# Designing an antibody against a Brachypodium zinc-binding domain protein

The target is a reverse transcriptase zinc-binding domain-containing protein from Brachypodium distachyon, possibly just one domain of it. Its site is a loop and the helix that follows, a largely hydrophobic surface with an arginine at one end. The binder is an antibody Fv.

Target: MVVGNGSSTLFWEDRWMDGRAISKLAPALYQLISKRTCKSRNVNEALADQRWIRDIRGALGPVALWQYIQIRNLVRDVLLTDAADVLQIWI

Starting design: VH: QVQLVQSGAEVKKPGASVKVSCKASGYTADYTFYHWVRQAPGQGLEWMGTIYIDGSYINYAQKFQGRVSMTRDTSTSTVYMELSSLRYEDTAVYYCARQDIYLDYSDPDDDPFALEYWGQGTLVTVSS VL: QSVLTQPASVSGSPGQSITISCTGTSSDIGGYDVVSWYQQHPGKAPKLMIYEVNKRPSGVSSRFSGSKSGNTASLTISGLQAEDEADYYCFSLTSNDNYVFGGGTKLTVL

The predicted pose of the binder on its target:
Amino acid sequence: MVVGNGSSTLFWEDRWMDGRAISKLAPALYQLISKRTCKSRNVNEALADQRWIRDIRGALGPVALWQYIQIRNLVRDVLLTDAADVLQIWI
Amino acid sequence: QVQLVQSGAEVKKPGASVKVSCKASGYTADYTFYHWVRQAPGQGLEWMGTIYIDGSYINYAQKFQGRVSMTRDTSTSTVYMELSSLRYEDTAVYYCARQDIYLDYSDPDDDPFALEYWGQGTLVTVSS
Amino acid sequence: QSVLTQPASVSGSPGQSITISCTGTSSDIGGYDVVSWYQQHPGKAPKLMIYEVNKRPSGVSSRFSGSKSGNTASLTISGLQAEDEADYYCFSLTSNDNYVFGGGTKLTVL
Repeated sequence: MVVGNGSSTLFWEDRWMDGRAISKLAPALYQLISKRTCKSRNVNEALADQRWIRDIRGALGPVALWQYIQIRNLVRDVLLTDAADVLQIWI
Repeated sequence: QVQLVQSGAEVKKPGASVKVSCKASGYTADYTFYHWVRQAPGQGLEWMGTIYIDGSYINYAQKFQGRVSMTRDTSTSTVYMELSSLRYEDTAVYYCARQDIYLDYSDPDDDPFALEYWGQGTLVTVSS
Repeated sequence: QSVLTQPASVSGSPGQSITISCTGTSSDIGGYDVVSWYQQHPGKAPKLMIYEVNKRPSGVSSRFSGSKSGNTASLTISGLQAEDEADYYCFSLTSNDNYVFGGGTKLTVL
């Protein structure tokens, strides 16, 4: 997925980070996110006021904490546009 | 600046217990982990365990499972390590060390994932 | 509890560069970019010198640098000085939310 406004792209499970899903980049952190949130939280909502941080349930052990830091750094510079999200086609 | 001040030296007999305190001064972070590390005379550093300051996370090195207890008193910014069933080989300097992480902080260089702050050490001698 | 492997001792002359190795596994050094290095002078608490493989805390000399390749981390001290004579320890997170120190390296400045 190439993210535009982030409204049709799932934050955790869609491959929107340069063809990579956050659930694969941060598996220990991903285990602390409810299944409902994983299936409904889009990129637009997740980045608004850093909502994705408040979706984390429970205490972060050291591995999950390290993964949190990596994801925070990756997403802090993401800029959303008014354009629709598009599926990236590899040719 | 964060400072860690530990309780004074202890002399204990085999089979006794010791409780070492570590009092922090300075600001707090979103995630504050305290580590306990010991060093026997002439030996290297040995990690004993980690406690999150709010008490929601505790992990002990397997070598110390069943003998070590780490606790905290957030009202006094103090963490404790208690080691029971002391043996002669438990003679060591015991250090507390602290790791701070800020959840909302955007600069990756300001969250060192490391033992940034150390107490002065507490000598515990086990002698009959 | 496993121990990361460091040489027991290294030595160098003033002005030289030396490197201290720290070898672990894919479950620690190789799995995470979190290795840190500590300097300890006799009778003193350890001091953080390098964190997250290659980052220096404020107040640590640029003569200290870090790197990692595969399961081996390295601490390099350039422009060696007498005050660098100390014990050096690597430290890493492991996949079981545990931590492990290396065995330590005594640096002697000749």

Numbering is sequential along each chain. Antibody residues are marked heavy or light, and unmarked residues are the target's. Each mutant is built on and compared with the template, the best design so far. All structures and binding effects are computed estimates, untested by experiment.

## The light chain and CDR-H3 along the helix

Light D33R reverses the charge of a CDR-L1 residue that only grazes W66. It is predicted to weaken binding greatly. The mutant has no reliable pose, so its contacts are unknown, but a long, positive side chain may fit this loop poorly.

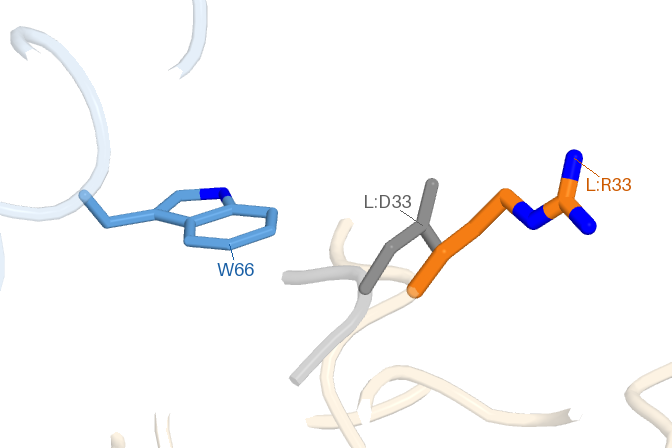
Light D33R beside W66, overlaid on the template's pose, with the old side chain gray, the new one orange and target residues blue. The close-ups each come from a single predicted structure, whose polar contacts are dashed; the text goes by what most predictions agree on, which may be fewer bonds.

Light D33N/D97Q turns both aspartates into amides. Light D97, in CDR-L3, lies against G61, P62 and V63 and hydrogen-bonds to the V63 backbone. Predicted binding weakens, and the pose is uncertain. Aspartate often caps the exposed backbone NH groups at the start of a helix, which neutral glutamine may do less well.

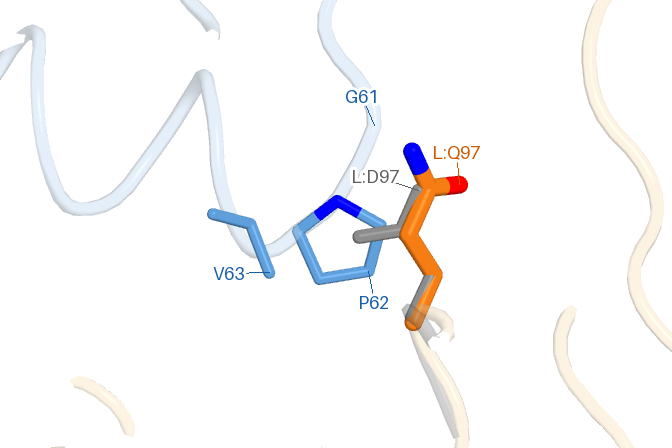
Light D97Q with G61, P62 and V63, overlaid on the template's pose.

In heavy S106E/light V34M, the serine has no lasting target contact, while the valine rests against W66. The pair is predicted to weaken binding. No dependable pose emerges; methionine could crowd the tryptophan, though the added charge could also be responsible.

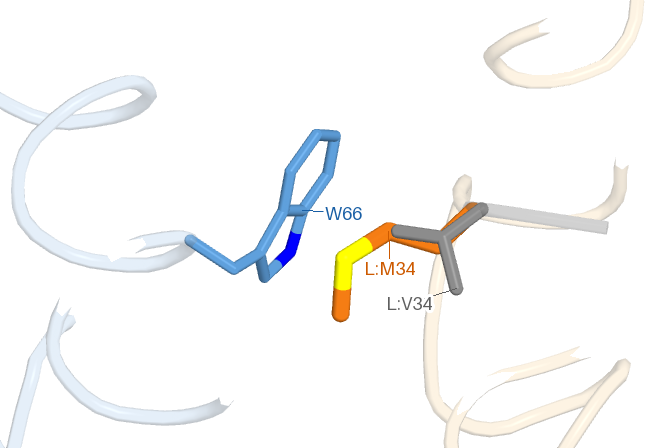
Light V34M next to W66.

Heavy I101L/light Y32S changes an isoleucine that sits on L65 and I69 and a tyrosine that covers V63. A large loss of binding is predicted, with the pose unresolved. Leucine branches differently and serine removes a ring, so either could loosen the hydrophobic fit.

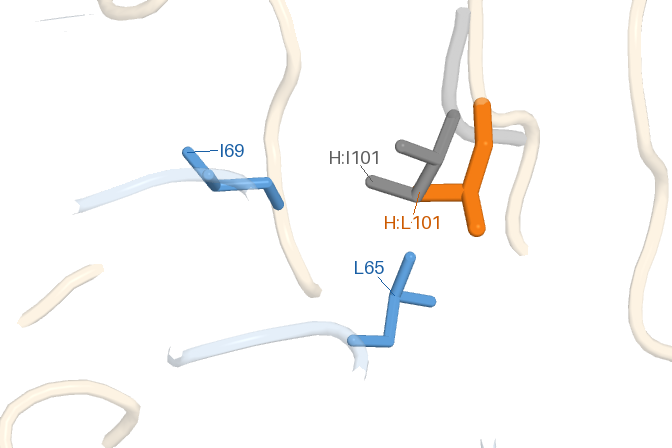
Heavy I101L with L65 and I69, overlaid on the template's pose.

Light L93M/D97H alters a leucine touching P62 and V63 along with the hydrogen-bonding aspartate. This is predicted to weaken binding sharply. The new contacts cannot be trusted, but a flexible methionine and a bulkier histidine may both disturb the fit at the helix start.

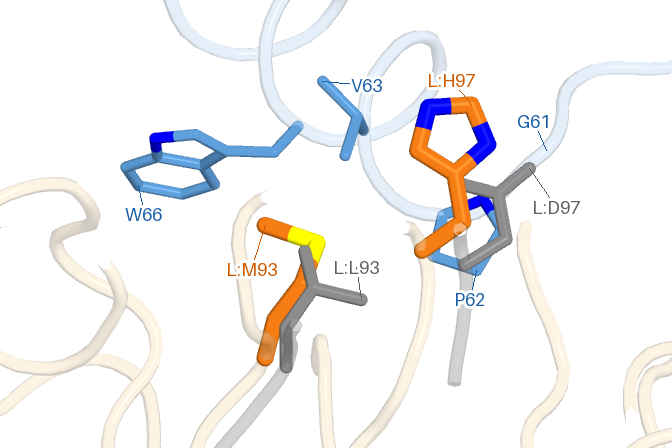
Light D97H and light L93M with G61, P62, V63 and W66.

Light Y32G/Y99R replaces the tyrosines lying on V63 and P62, respectively. Binding is expected to weaken. The pose is unclear, although losing aromatic cover over these nonpolar residues is a plausible cause.

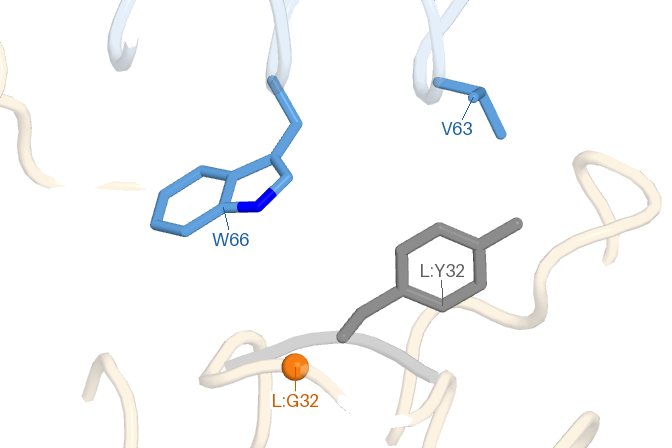
Light Y32G with V63 and W66, overlaid on the template's pose.

Heavy D107E/light D97S lengthens an aspartate with no stable target contact and shortens the one bonded to V63. The prediction is much weaker binding, without a credible pose. Serine may be a poor stand-in at the helix start, but this pair cannot separate the two effects.

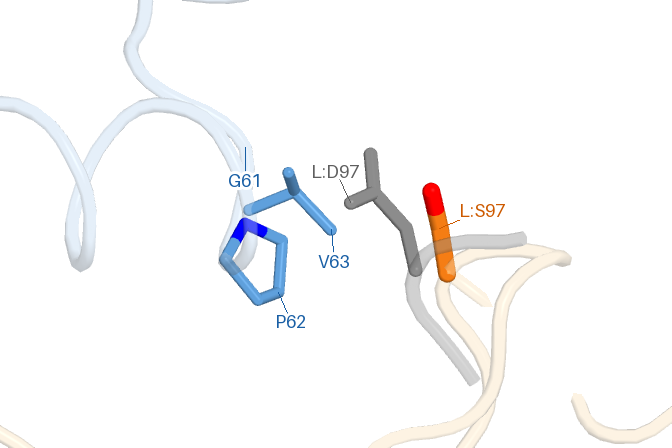
Light D97S with G61, P62 and V63, overlaid on the template's pose.

Heavy L115F/light D33Y puts rings in place of a leucine with no persistent target contact and the aspartate skimming W66. Together they are predicted to weaken binding. The pose is doubtful, and the old contacts offer little explanation.

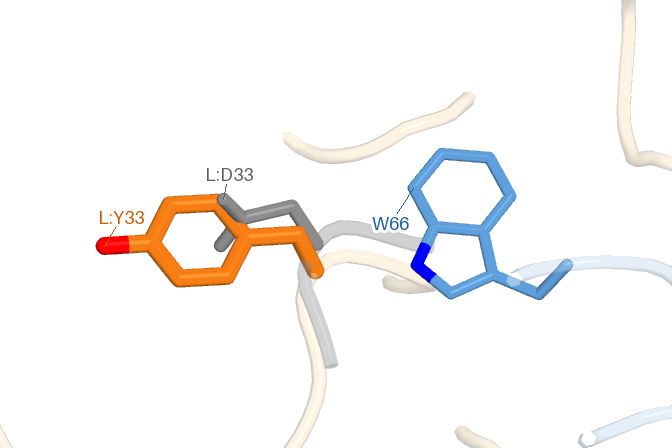
Light D33Y beside W66, overlaid on the template's pose.

## The L60 loop, R72 and the helix start

Heavy Y31L replaces a CDR-H1 tyrosine that leans on L60 and L65. It is predicted to strengthen binding, and this mutant becomes the template. The leucine makes no consistent target contact, and heavy F113 loses its contact with P62, so the contacts do not explain the gain.

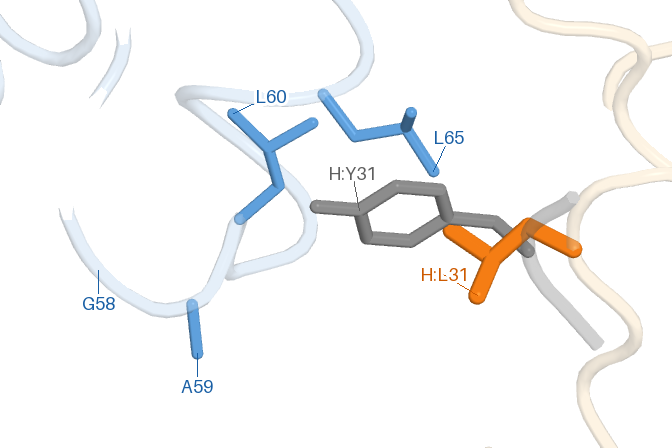
Heavy Y31L near G58, A59, L60 and L65.

Heavy D111W exchanges a CDR-H3 aspartate, salt-bridged to R72 in this template, for tryptophan. Predicted binding falls steeply. No trustworthy pose remains, probably because a bulky, neutral ring cannot replace the charge pairing.

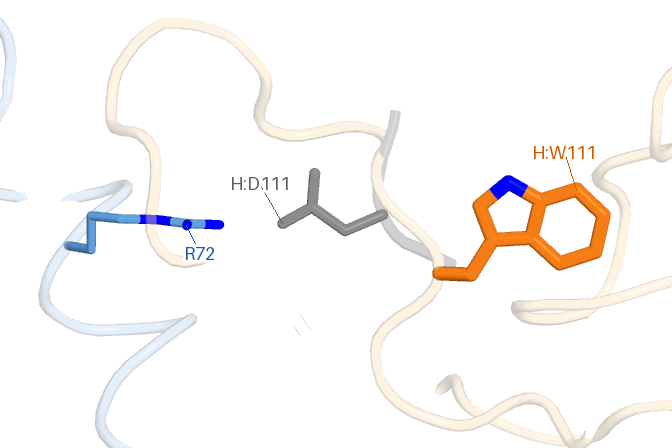
Heavy D111W next to R72.

Light D97S now appears alone, at an aspartate that touches G61 and P62 and bonds to the V63 backbone. It is predicted to weaken binding. Serine keeps only the P62 contact, which suggests that the hydrogen bond and the fit against G61 matter.

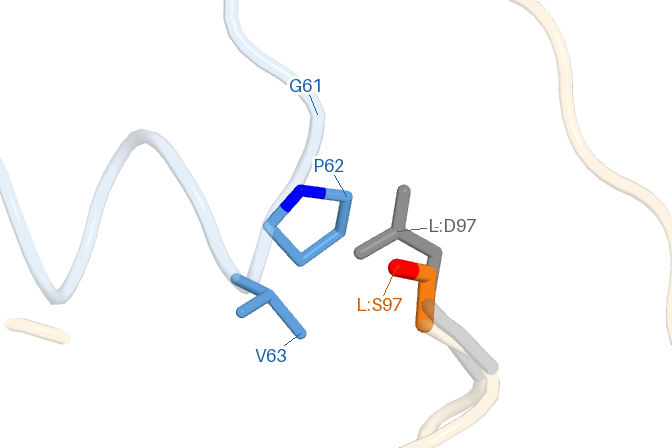
Light D97S with G61, P62 and V63.

Light V34S/D97Y makes the valine against W66 polar and the same aspartate aromatic. The mutant is expected to bind far more weakly, and its placement is uncertain. Tyrosine may be too large for the helix start, and serine offers W66 little nonpolar surface.

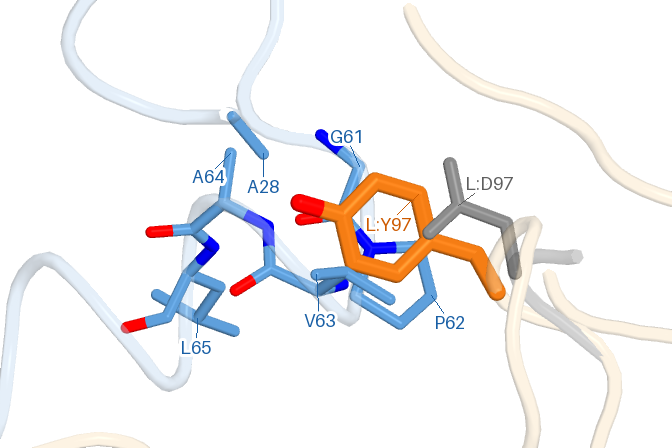
Light D97Y with A28, G61, P62, V63, A64 and L65, overlaid on the template's pose.

## The heavy-chain loops and CDR-L1

Heavy F33Y/Y102A changes a phenylalanine packed against L65 and a tyrosine whose backbone hydrogen-bonds to R72. The pair is predicted to strengthen binding, and both substitutions enter the template. Heavy Y33 keeps the L65 contact and adds a hydrogen bond to the L60 backbone, while heavy A102 retains the bond to R72, which needs no ring. The new hydroxyl is a plausible contributor, though neither substitution is tried alone.

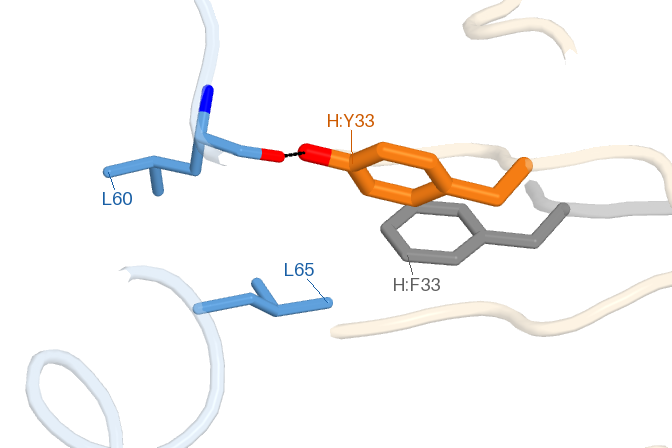
Heavy F33Y with L60 and L65.

Heavy L31N/light Y32D puts polar groups in place of a leucine that now brushes L60 and L65 and the tyrosine on V63. Binding is predicted to weaken severely, leaving no reliable pose. Like the other mutants at light position 32, this one removes the ring, which may be needed, although each carries a second substitution.

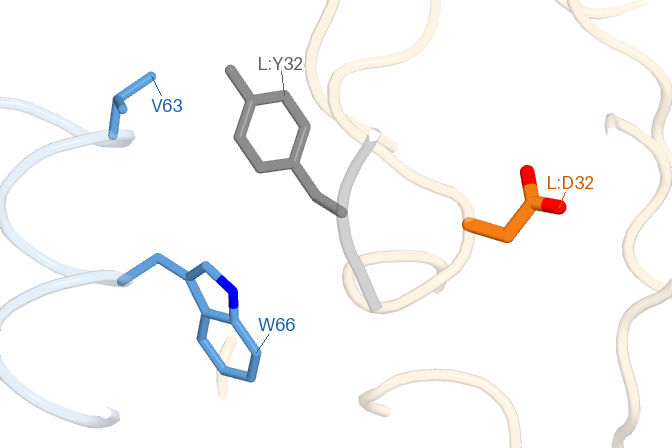
Light Y32D with V63 and W66, overlaid on the template's pose.

Heavy D104E/light V34A extends an aspartate that scarcely reaches Q50, Y68 and R72, and trims the valine against W66. Predicted binding strengthens, and both are kept. Heavy E104 packs against Q50, light A34 still touches W66, and contacts appear between light Y32 and W66 and between light L93 and V63. Longer reach or a closer light-chain fit could account for the gain.

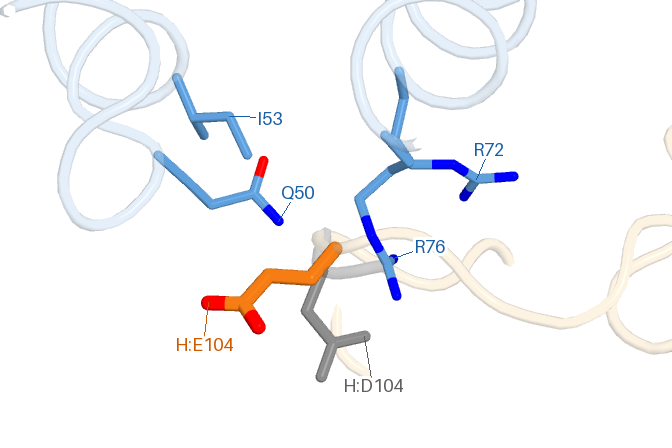
Heavy D104E with Q50, I53, R72 and R76.

## The whole interface

The best design combines heavy Y31L/F33Y/Y102A/D104E with light V34A. It is predicted to bind much more strongly than the starting design, and its modeled interface is confident.

Final design: VH: QVQLVQSGAEVKKPGASVKVSCKASGYTADLTYYHWVRQAPGQGLEWMGTIYIDGSYINYAQKFQGRVSMTRDTSTSTVYMELSSLRYEDTAVYYCARQDIALEYSDPDDDPFALEYWGQGTLVTVSS VL: QSVLTQPASVSGSPGQSITISCTGTSSDIGGYDAVSWYQQHPGKAPKLMIYEVNKRPSGVSSRFSGSKSGNTASLTISGLQAEDEADYYCFSLTSNDNYVFGGGTKLTVL

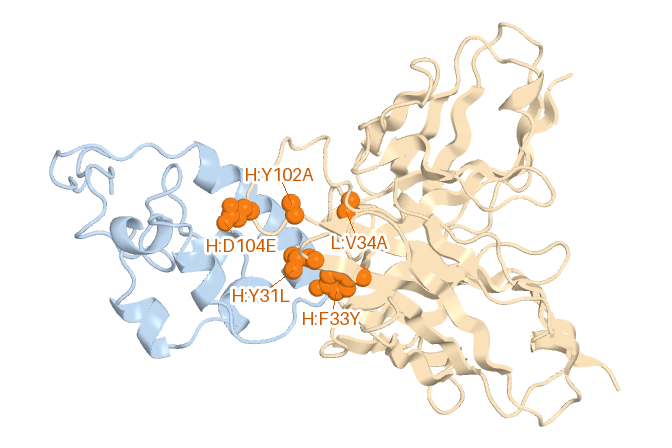
The final complex, with the target pale blue, the binder pale orange and the changed side chains as orange spheres.

The predictions favor close hydrophobic cover over the helix. Heavy I101 and heavy F113 lie on L65 and I69, light Y32 and light L93 on V63 and W66, and heavy Y57 and light Y99 on P62. Beside W66, a small nonpolar residue appears to suit light position 34.

Polar anchors flank this core. The models favor aspartate at light 97 for the V63 backbone, aspartate at heavy 111 for R72, and, with less certainty, tyrosine at heavy 33 for the L60 backbone and glutamate at heavy 104 near Q50. Heavy 102 binds through its backbone and can be small, and leucine is preferred to tyrosine at heavy 31.

The predictions argue against replacing either anchoring aspartate or putting arginine at light 33. Paired substitutions also caution against stripping the light-chain tyrosines or placing a long or polar side chain at light 34.